The target is a CpXC domain-containing protein from Chryseobacterium, or possibly one domain of it. The binding site runs along its N-terminal strand and takes in a neighboring hydrophobic patch.

Target sequence: MAIIIQNQSECPICHTILYDHQNIVMFPAFISNTKDPLYLFNDAGIHYSCLKKHSSGNKALGFMEKVMFKIKPENRICDISKNLIDLPENYLFINLLTSDEKEKLYSFNIMNIDIRNISMWPDRQDFIGTAEQFLVDEKWEFMSSFNYLEYVLEKIKSCP

The starting design, a 67-residue minibinder: SYNGFISIRITEEELRKLVDAAYARGLVDKPASKLTPLQQAAYFESKQNDPEFMRQVEEILRELGLI

The predicted pose of the binder on its target:
Amino acid sequence: MAIIIQNQSECPICHTILYDHQNIVMFPAFISNTKDPLYLFNDAGIHYSCLKKHSSGNKALGFMEKVMFKIKPENRICDISKNLIDLPENYLFINLLTSDEKEKLYSFNIMNIDIRNISMWPDRQDFIGTAEQFLVDEKWEFMSSFNYLEYVLEKIKSCP
Amino acid sequence: SYNGFISIRITEEELRKLVDAAYARGLVDKPASKLTPLQQAAYFESKQNDPEFMRQVEEILRELGLI
Repeated sequence: MAIIIQNQSECPICHTILYDHQNIVMFPAFISNTKDPLYLFNDAGIHYSCLKKHSSGNKALGFMEKVMFKIKPENRICDISKNLIDLPENYLFINLLTSDEKEKLYSFNIMNIDIRNISMWPDRQDFIGTAEQFLVDEKWEFMSSFNYLEYVLEKIKSCP
Repeated sequence: SYNGFISIRITEEELRKLVDAAYARGLVDKPASKLTPLQQAAYFESKQNDPEFMRQVEEILRELGLI
């Protein structure tokens, strides 16, 4: 959750205060890997001008917009079954795992999953192997107390 | 329903209320009085991808009228 404290919070690009009169883009928590080169934009308020000047700004916006579109209740179509996921208890969202297109894990970015359909997911074992290898290779780092990739792995592995 | 995807502008007073409500629920381990405003905000960054944590934070935000 992006928390912008009035008259204190700073733009991560220019390191100056985010004032209310300025044009500010607010990024949610769309990146869980602190090693990702786009992590700079995660969970932050950013001056619009700074975002436009940054070489990765358009890429970050594109991913954030895809995530925000995909998680809307009306857009929660299961990528396995192609059916709408209408109950929160059945909904598993796989967020942006990596911005690196060369990583095999990239193909699993930004997925809506109905947990009742995991047993029928053709790529289930490929995902598990790819994500575990990404962890073993130390390409993933997480803040503090919650490893999002391990959480997703446990959800996928624990289904029949 | 968008637990990890909330972005808000907040006063220091509103942030203290959020942290103290989270503390009362056992979601965080220190009350606002033990933390700087930046440390208070950092609680929510570290757990923002935990769906159950964020579901409860969303409830608190609604109770406080912040969303």

Binder residues I6 to I10 form a strand that pairs, backbone to backbone, with target A2, I4 and Q6. Just before that strand, binder F5 settles among target P28, A29, V67, M68, I71, F93 and N95. The binder's helices cover target M1 and I3, and the loop between its second and third helices meets target S32 and F146.

All structures and binding effects here are computed, and it would take experiments to confirm them. Each trial edits the template, the best design so far, and is compared with it.

## Trial 1: N49D

For the N49D variant, binding to the target probably persists unchanged. In the binder's loop, aspartate keeps asparagine's hydrogen bond to target S32 and its contact with F146, and also reaches Y148. The two side chains have nearly the same shape, and the added charge brings no evident benefit.

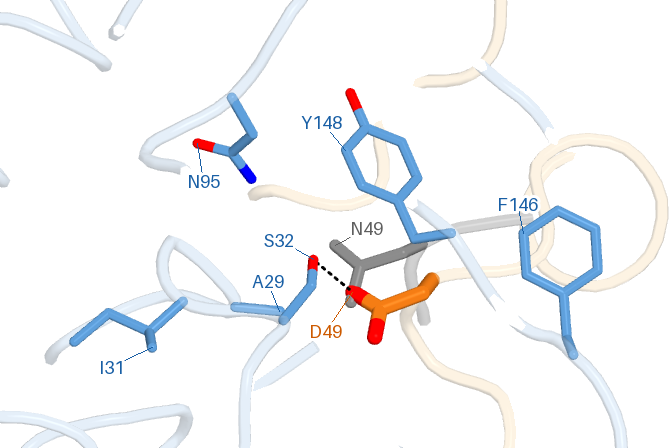
N49D near target S32, F146 and Y148, with the old side chain in gray, the new one in orange and target residues in blue. Dashes in these pictures mark polar contacts in a single prediction; the text goes by what most predictions agree on, which may be fewer bonds.

## Trial 2: E12T

With E12T, the binder's predicted affinity stays where it was. Glutamate in the first helix hydrogen-bonds to target Q8, while the shorter threonine only grazes Q8 and I5. That hydrogen bond appears to be dispensable.

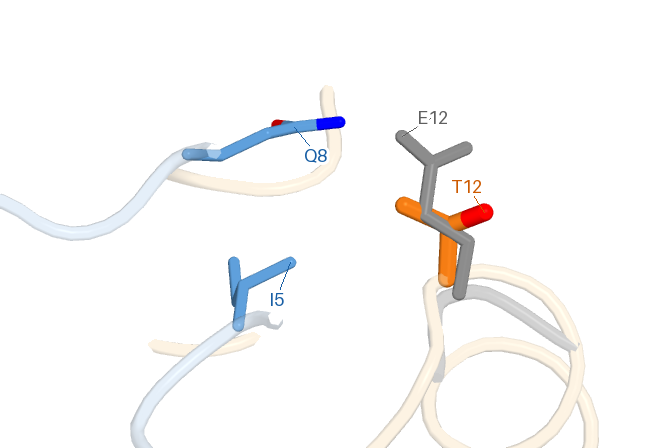
E12T beside target I5 and Q8.

## Trial 3: M54V

In terms of modelled binding, M54V is neither a gain nor a loss. Valine in the third helix still meets target M1, as methionine does. Binder I6 and F44 lose touch with target M1, and binder L15 with target I3, at no apparent cost. The starting design remains the template.

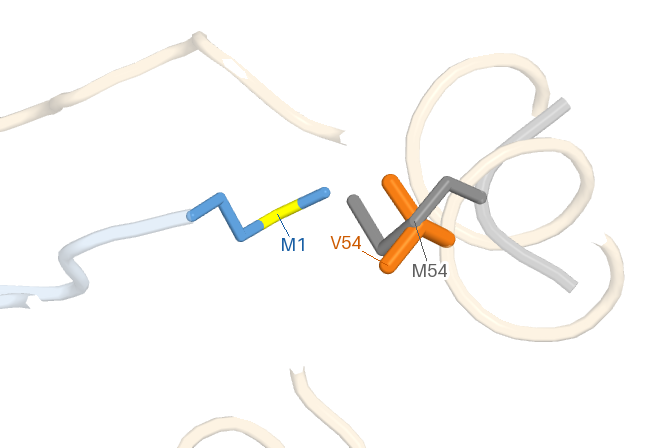
M54V next to target M1.

## Trial 4: R9Y

Binding probably improves for the R9Y variant. Arginine on the binder's strand lies against target I4 and M26 and forms a salt bridge with D20. Tyrosine gives up the salt bridge but touches all of these residues, along with Q6 and I24. It also hydrogen-bonds to the backbone of target L18, Y19 and D20, while its own backbone bonds to Q6.

A ring that covers nonpolar surface, tipped with a hydroxyl that reaches a loop, seems to suit this spot better than a flexible charge. Binder E45, Q48 and D50 lose some packing, but R9Y is carried forward.

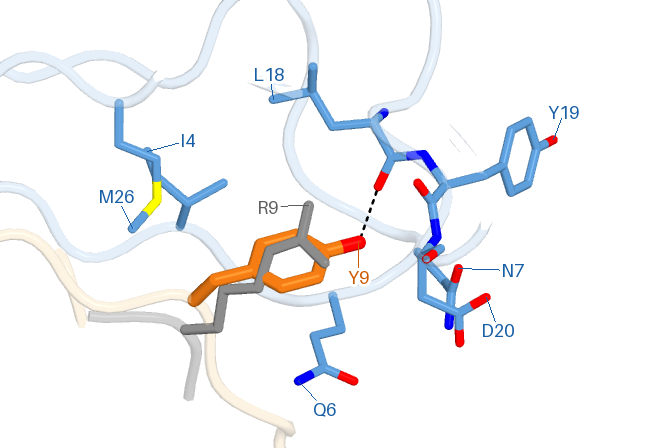
R9Y among target I4, Q6, L18, Y19, D20 and M26.

## Trial 5: Y2N

With Y2N, the computed affinity rises. Tyrosine near the binder's N-terminus only brushes target I71 and R76, and asparagine only brushes I71. The gain may come from next door, where binder N3 now rests against target Y91, perhaps because the loop settles more easily without the bulky ring. Y2N joins the template.

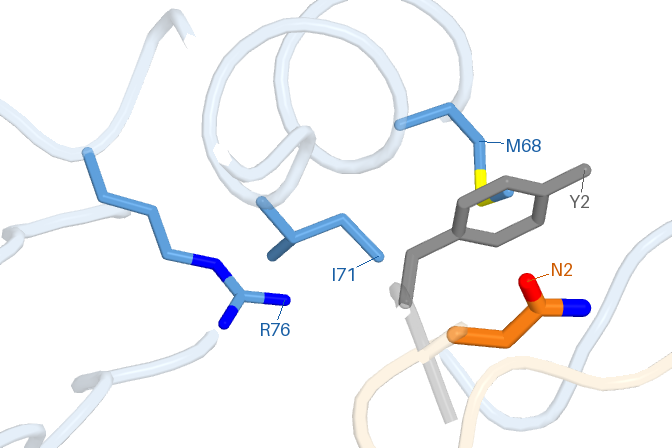
Y2N near target M68, I71 and R76.

## Trial 6: P51F

In predicted binding, P51F is a step backward from the template. Proline at the start of the third helix contacts target Y151, whereas phenylalanine finds no lasting partner. Binder Q48 also loses a hydrogen bond to target D43. Proline's rigidity may help position this part of the binder, and it stays.

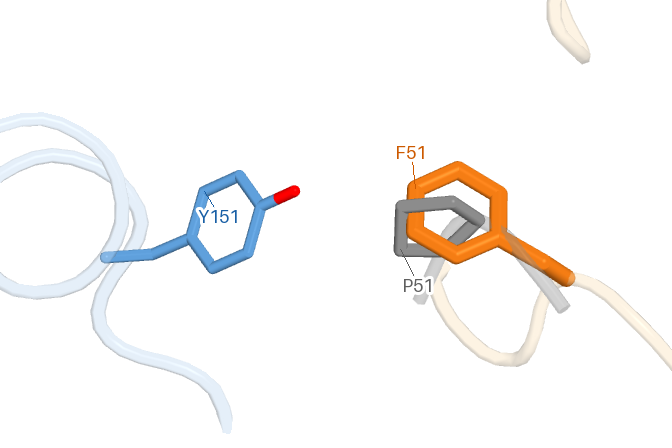
P51F beside target Y151.

## Trial 7: N49H

The N49H variant probably binds the target better. Histidine drops asparagine's hydrogen bond to target S32 and keeps the contact with F146. Its ring may be a better partner for that aromatic side chain, though the contacts alone do not explain the gain. The template now carries R9Y, Y2N and N49H.

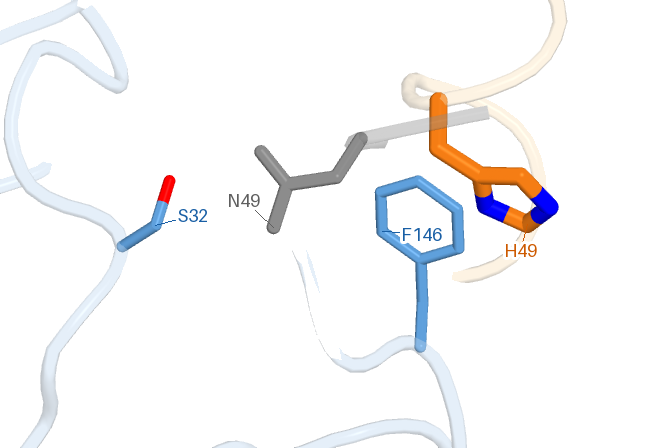
N49H with target S32 and F146.

## Trial 8: Y9L and Q48I

With Y9L and Q48I together, the expected affinity falls sharply. Leucine still touches target I4, Q6 and M26, but loses D20 and I24 and has no hydroxyl for the L18 to D20 backbone. In the second helix, isoleucine trades glutamine's hydrogen bond to the backbone of target M1 for nonpolar contact with M1 and A29. Binder F5 loses target A29 as well. Both edits remove hydrogen bonds, and this trial cannot divide the cost between them.

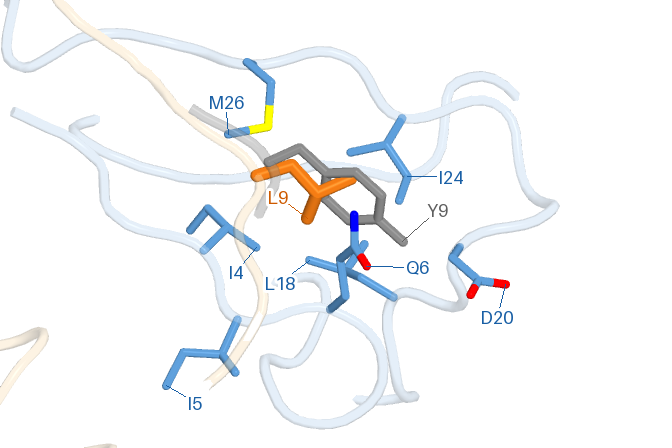
Y9L among target I4, Q6, L18, D20, I24 and M26.

## Trial 9: S7Y

For modelled binding, S7Y is a large step backward. Serine on the binder's strand touches target M26 and hydrogen-bonds to the backbone of F27. Tyrosine loses that bond while spreading across target A2, M26, P28 and M68. Its neighbors shift too: binder Y9 gains target H21 but lets go of D20, and binder F5 loses target N95. The ring probably crowds a space suited to a small residue.

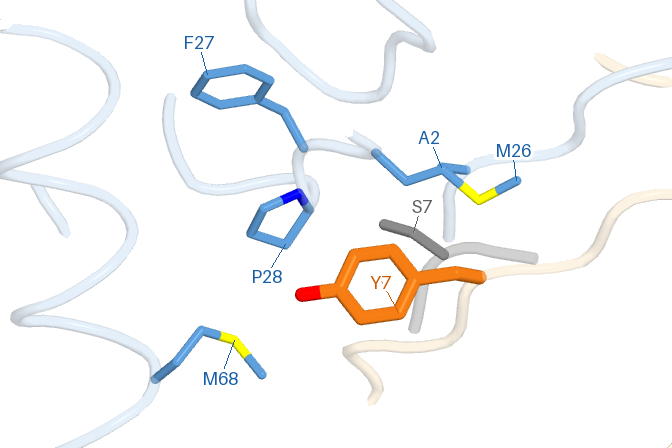
S7Y against target A2, M26, F27, P28 and M68.

## Trial 10: I10V

For the I10V variant, binding is likely to stay about the same. Valine loses isoleucine's contact with target I3 but keeps the backbone hydrogen bonds to I4 and Q6, and binder E12 gains contact with target Q8. Strand pairing seems to matter more here than the extra carbon. The template keeps isoleucine.

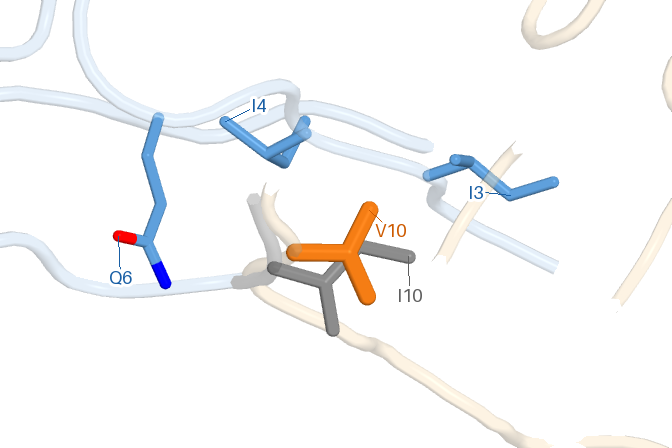
I10V alongside target I3, I4 and Q6.

## Trial 11: Q48K

With Q48K, the predicted affinity drops steeply. Lysine forms a salt bridge with target D43, but glutamine's hydrogen bond to the target M1 backbone disappears, and binder F5 loses contact with target F30. A charge pair is apparently a poor substitute for a well-placed amide.

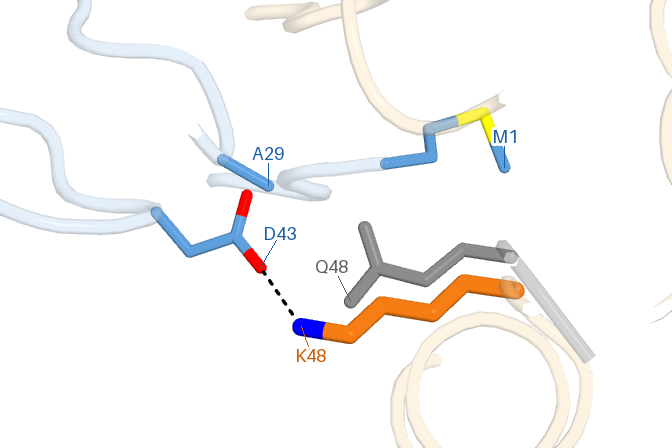
Q48K near target M1, A29 and D43.

## Trial 12: Q48L

In computed binding, Q48L is a major setback relative to the template. Leucine is close to glutamine in size, but its side chain cannot hydrogen-bond to target M1 and only skims A29. This suggests that the position depends on glutamine's polar end.

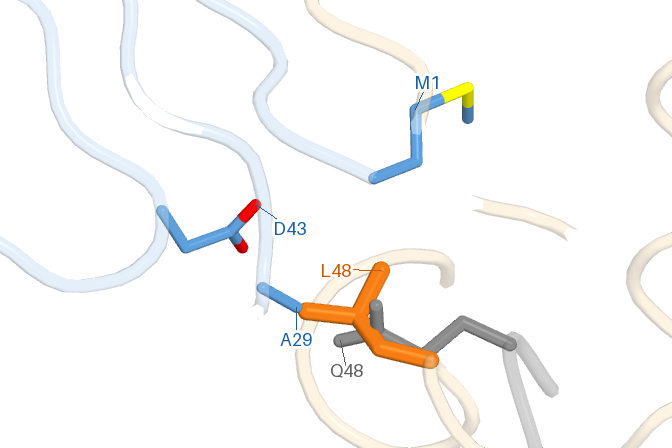
Q48L with target M1, A29 and D43.

## Trial 13: L38M

Binding probably holds steady for the L38M variant. At this position in the second helix, leucine and methionine each make only glancing contact with target I5, so the exchange has little to act on. The template is unchanged.

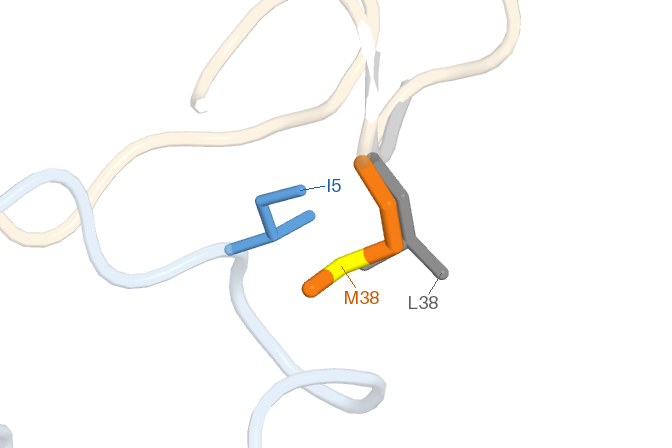
L38M near target I5.

## Trial 14: F44L and E45R

With F44L and E45R, the modelled affinity goes up. Both sit in the second helix. Leucine keeps phenylalanine's contact with target I3, and arginine reaches target D43, where glutamate has no stable partner. Binder I10 and L15 meanwhile lose touch with target I3.

Replacing a negative charge with a positive one near an aspartate plausibly helps, although no salt bridge appears. Neither edit is tested alone, so the credit belongs to the pair, and both enter the template.

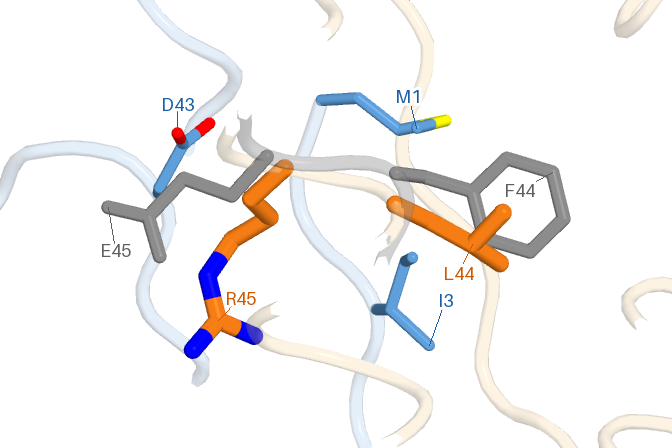
F44L and E45R with target M1, I3 and D43.

## Trial 15: M54I

M54I is a step down from the template in expected binding. Methionine and isoleucine both lie against target M1, so the contacts do not explain the loss. Branching near the backbone is no sufficient answer either, since valine is tolerated here in an earlier template.

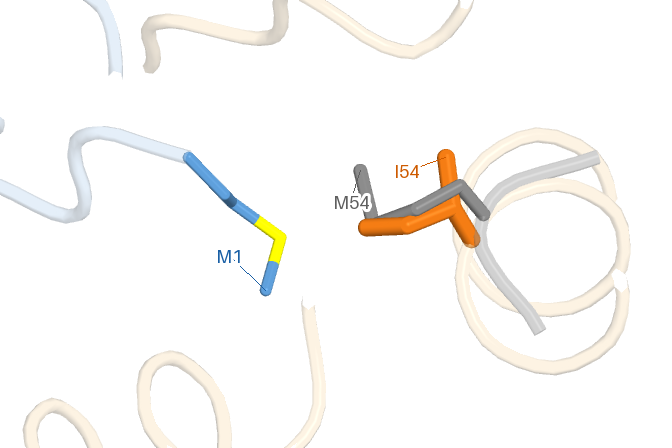
M54I beside target M1.

## Trial 16: N3Y and Y9M

For the variant with N3Y and Y9M, binding probably deteriorates. Tyrosine in the binder's N-terminal loop keeps the contact with target Y91 and adds F93. Methionine still touches target I4, Q6, D20 and I24, but loses M26 and the hydrogen bonds made at position 9. Binder I8 also slips off target I3. The missing bonds are a likely cause, though N3Y's own effect is unknown.

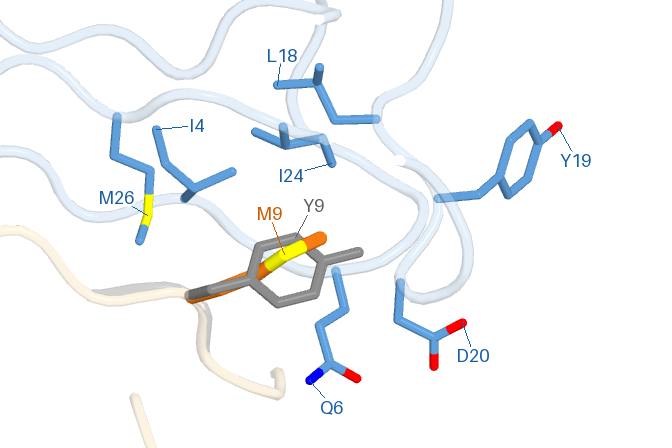
Y9M among target I4, Q6, L18, Y19, D20, I24 and M26.

## Trial 17: H49R

With H49R, the computed affinity falls. Arginine keeps the contact with target F146 and adds a hydrogen bond to the backbone of M143, while binder E12 picks up target Q8. However, binder R45 parts from target D43. That loss, or the absence of histidine's ring, may outweigh the additions.

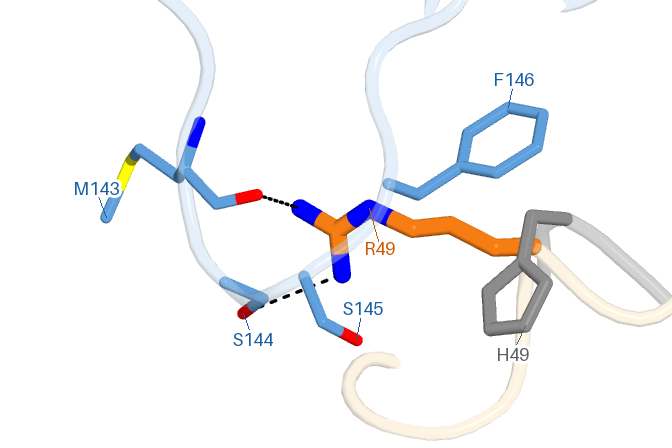
H49R by target M143, S144, S145 and F146.

## Trial 18: F5N and Y9R

In predicted binding, F5N with Y9R falls far behind the template. Phenylalanine spans the target's hydrophobic patch, whereas the small, polar asparagine touches only M68. Arginine restores the salt bridge to target D20 and contacts I24 and M26, but lacks tyrosine's bonds to the loop backbone. Binder S1 also loses its backbone hydrogen bond to target R76. Trial 4 already favors tyrosine over arginine, and vacating the patch probably adds to the damage.

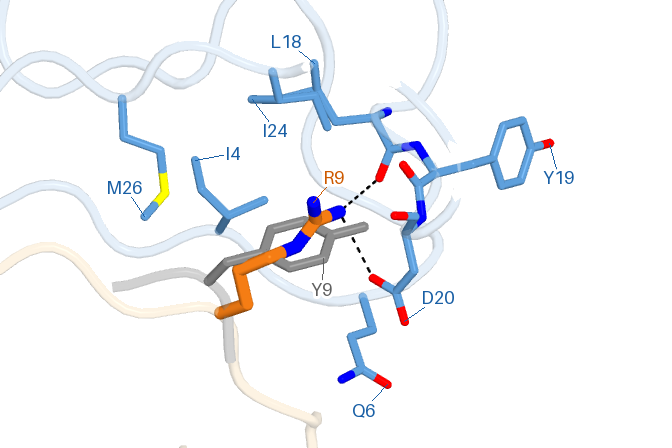
Y9R among target I4, Q6, L18, Y19, D20, I24 and M26.

## Trial 19: Q48V

The Q48V variant probably binds much more weakly. In this template, glutamine lies against target M1 and hydrogen-bonds to both its backbone and target D43. Valine retains only nonpolar contact with M1. Binder I10 regains target I3, but binder R45 loses target D43. As with every other replacement at position 48, a large loss accompanies the missing bond to the target M1 backbone.

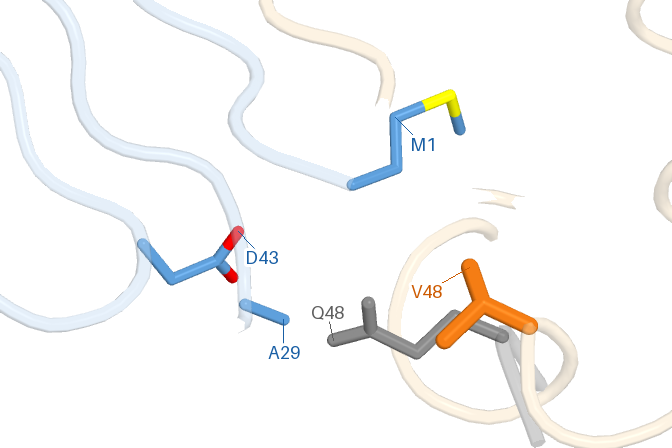
Q48V beside target M1, A29 and D43.

## The best design and what the target wants

The best design overall is the one from trial 14, carrying Y2N, R9Y, F44L, E45R and N49H. It is predicted to bind far better than the start, and its interface is modelled with confidence.

Final sequence: SNNGFISIYITEEELRKLVDAAYARGLVDKPASKLTPLQQAAYLRSKQHDPEFMRQVEEILRELGLI

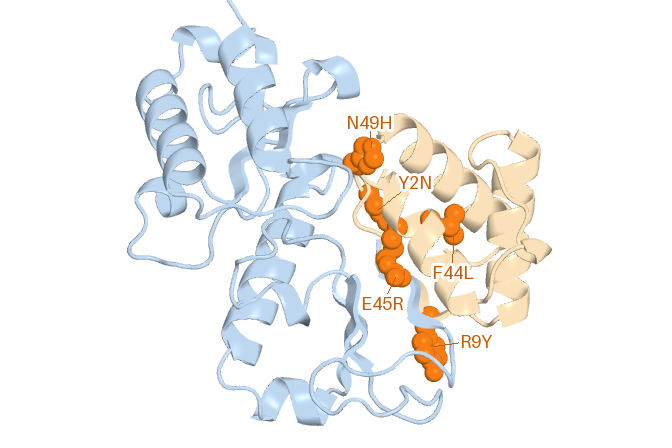
The whole final complex, with the target in pale blue, the binder in pale orange and the side chains that differ from the start as orange spheres.

The predictions favor a binder strand paired with the target's N-terminal strand, with an aromatic residue near each end. Binder F5 fills the hydrophobic patch, though it is never edited alone, and binder Y9 combines ring packing with hydrogen bonds to the target's L18 to D20 loop. Between them, a small serine at position 7 fares far better than tyrosine.

On the binder's helical side, the predictions strongly favor glutamine at 48, whose amide can reach the target M1 backbone and D43. They also prefer histidine at 49 against target F146, proline at 51, and the L44 and R45 pair facing target I3 and D43. Methionine at 54 suits target M1, and asparagine does better than tyrosine at binder position 2. Positions 10, 12 and 38 tolerate the edits tried.

The changes to avoid, by these predictions, are added bulk at 7 or 51, aliphatic side chains or lysine at 48, and giving up the tyrosine at 9. An extra contact or salt bridge is generally a poor trade when it costs binder S7, Y9 or Q48 a hydrogen bond to the target's backbone.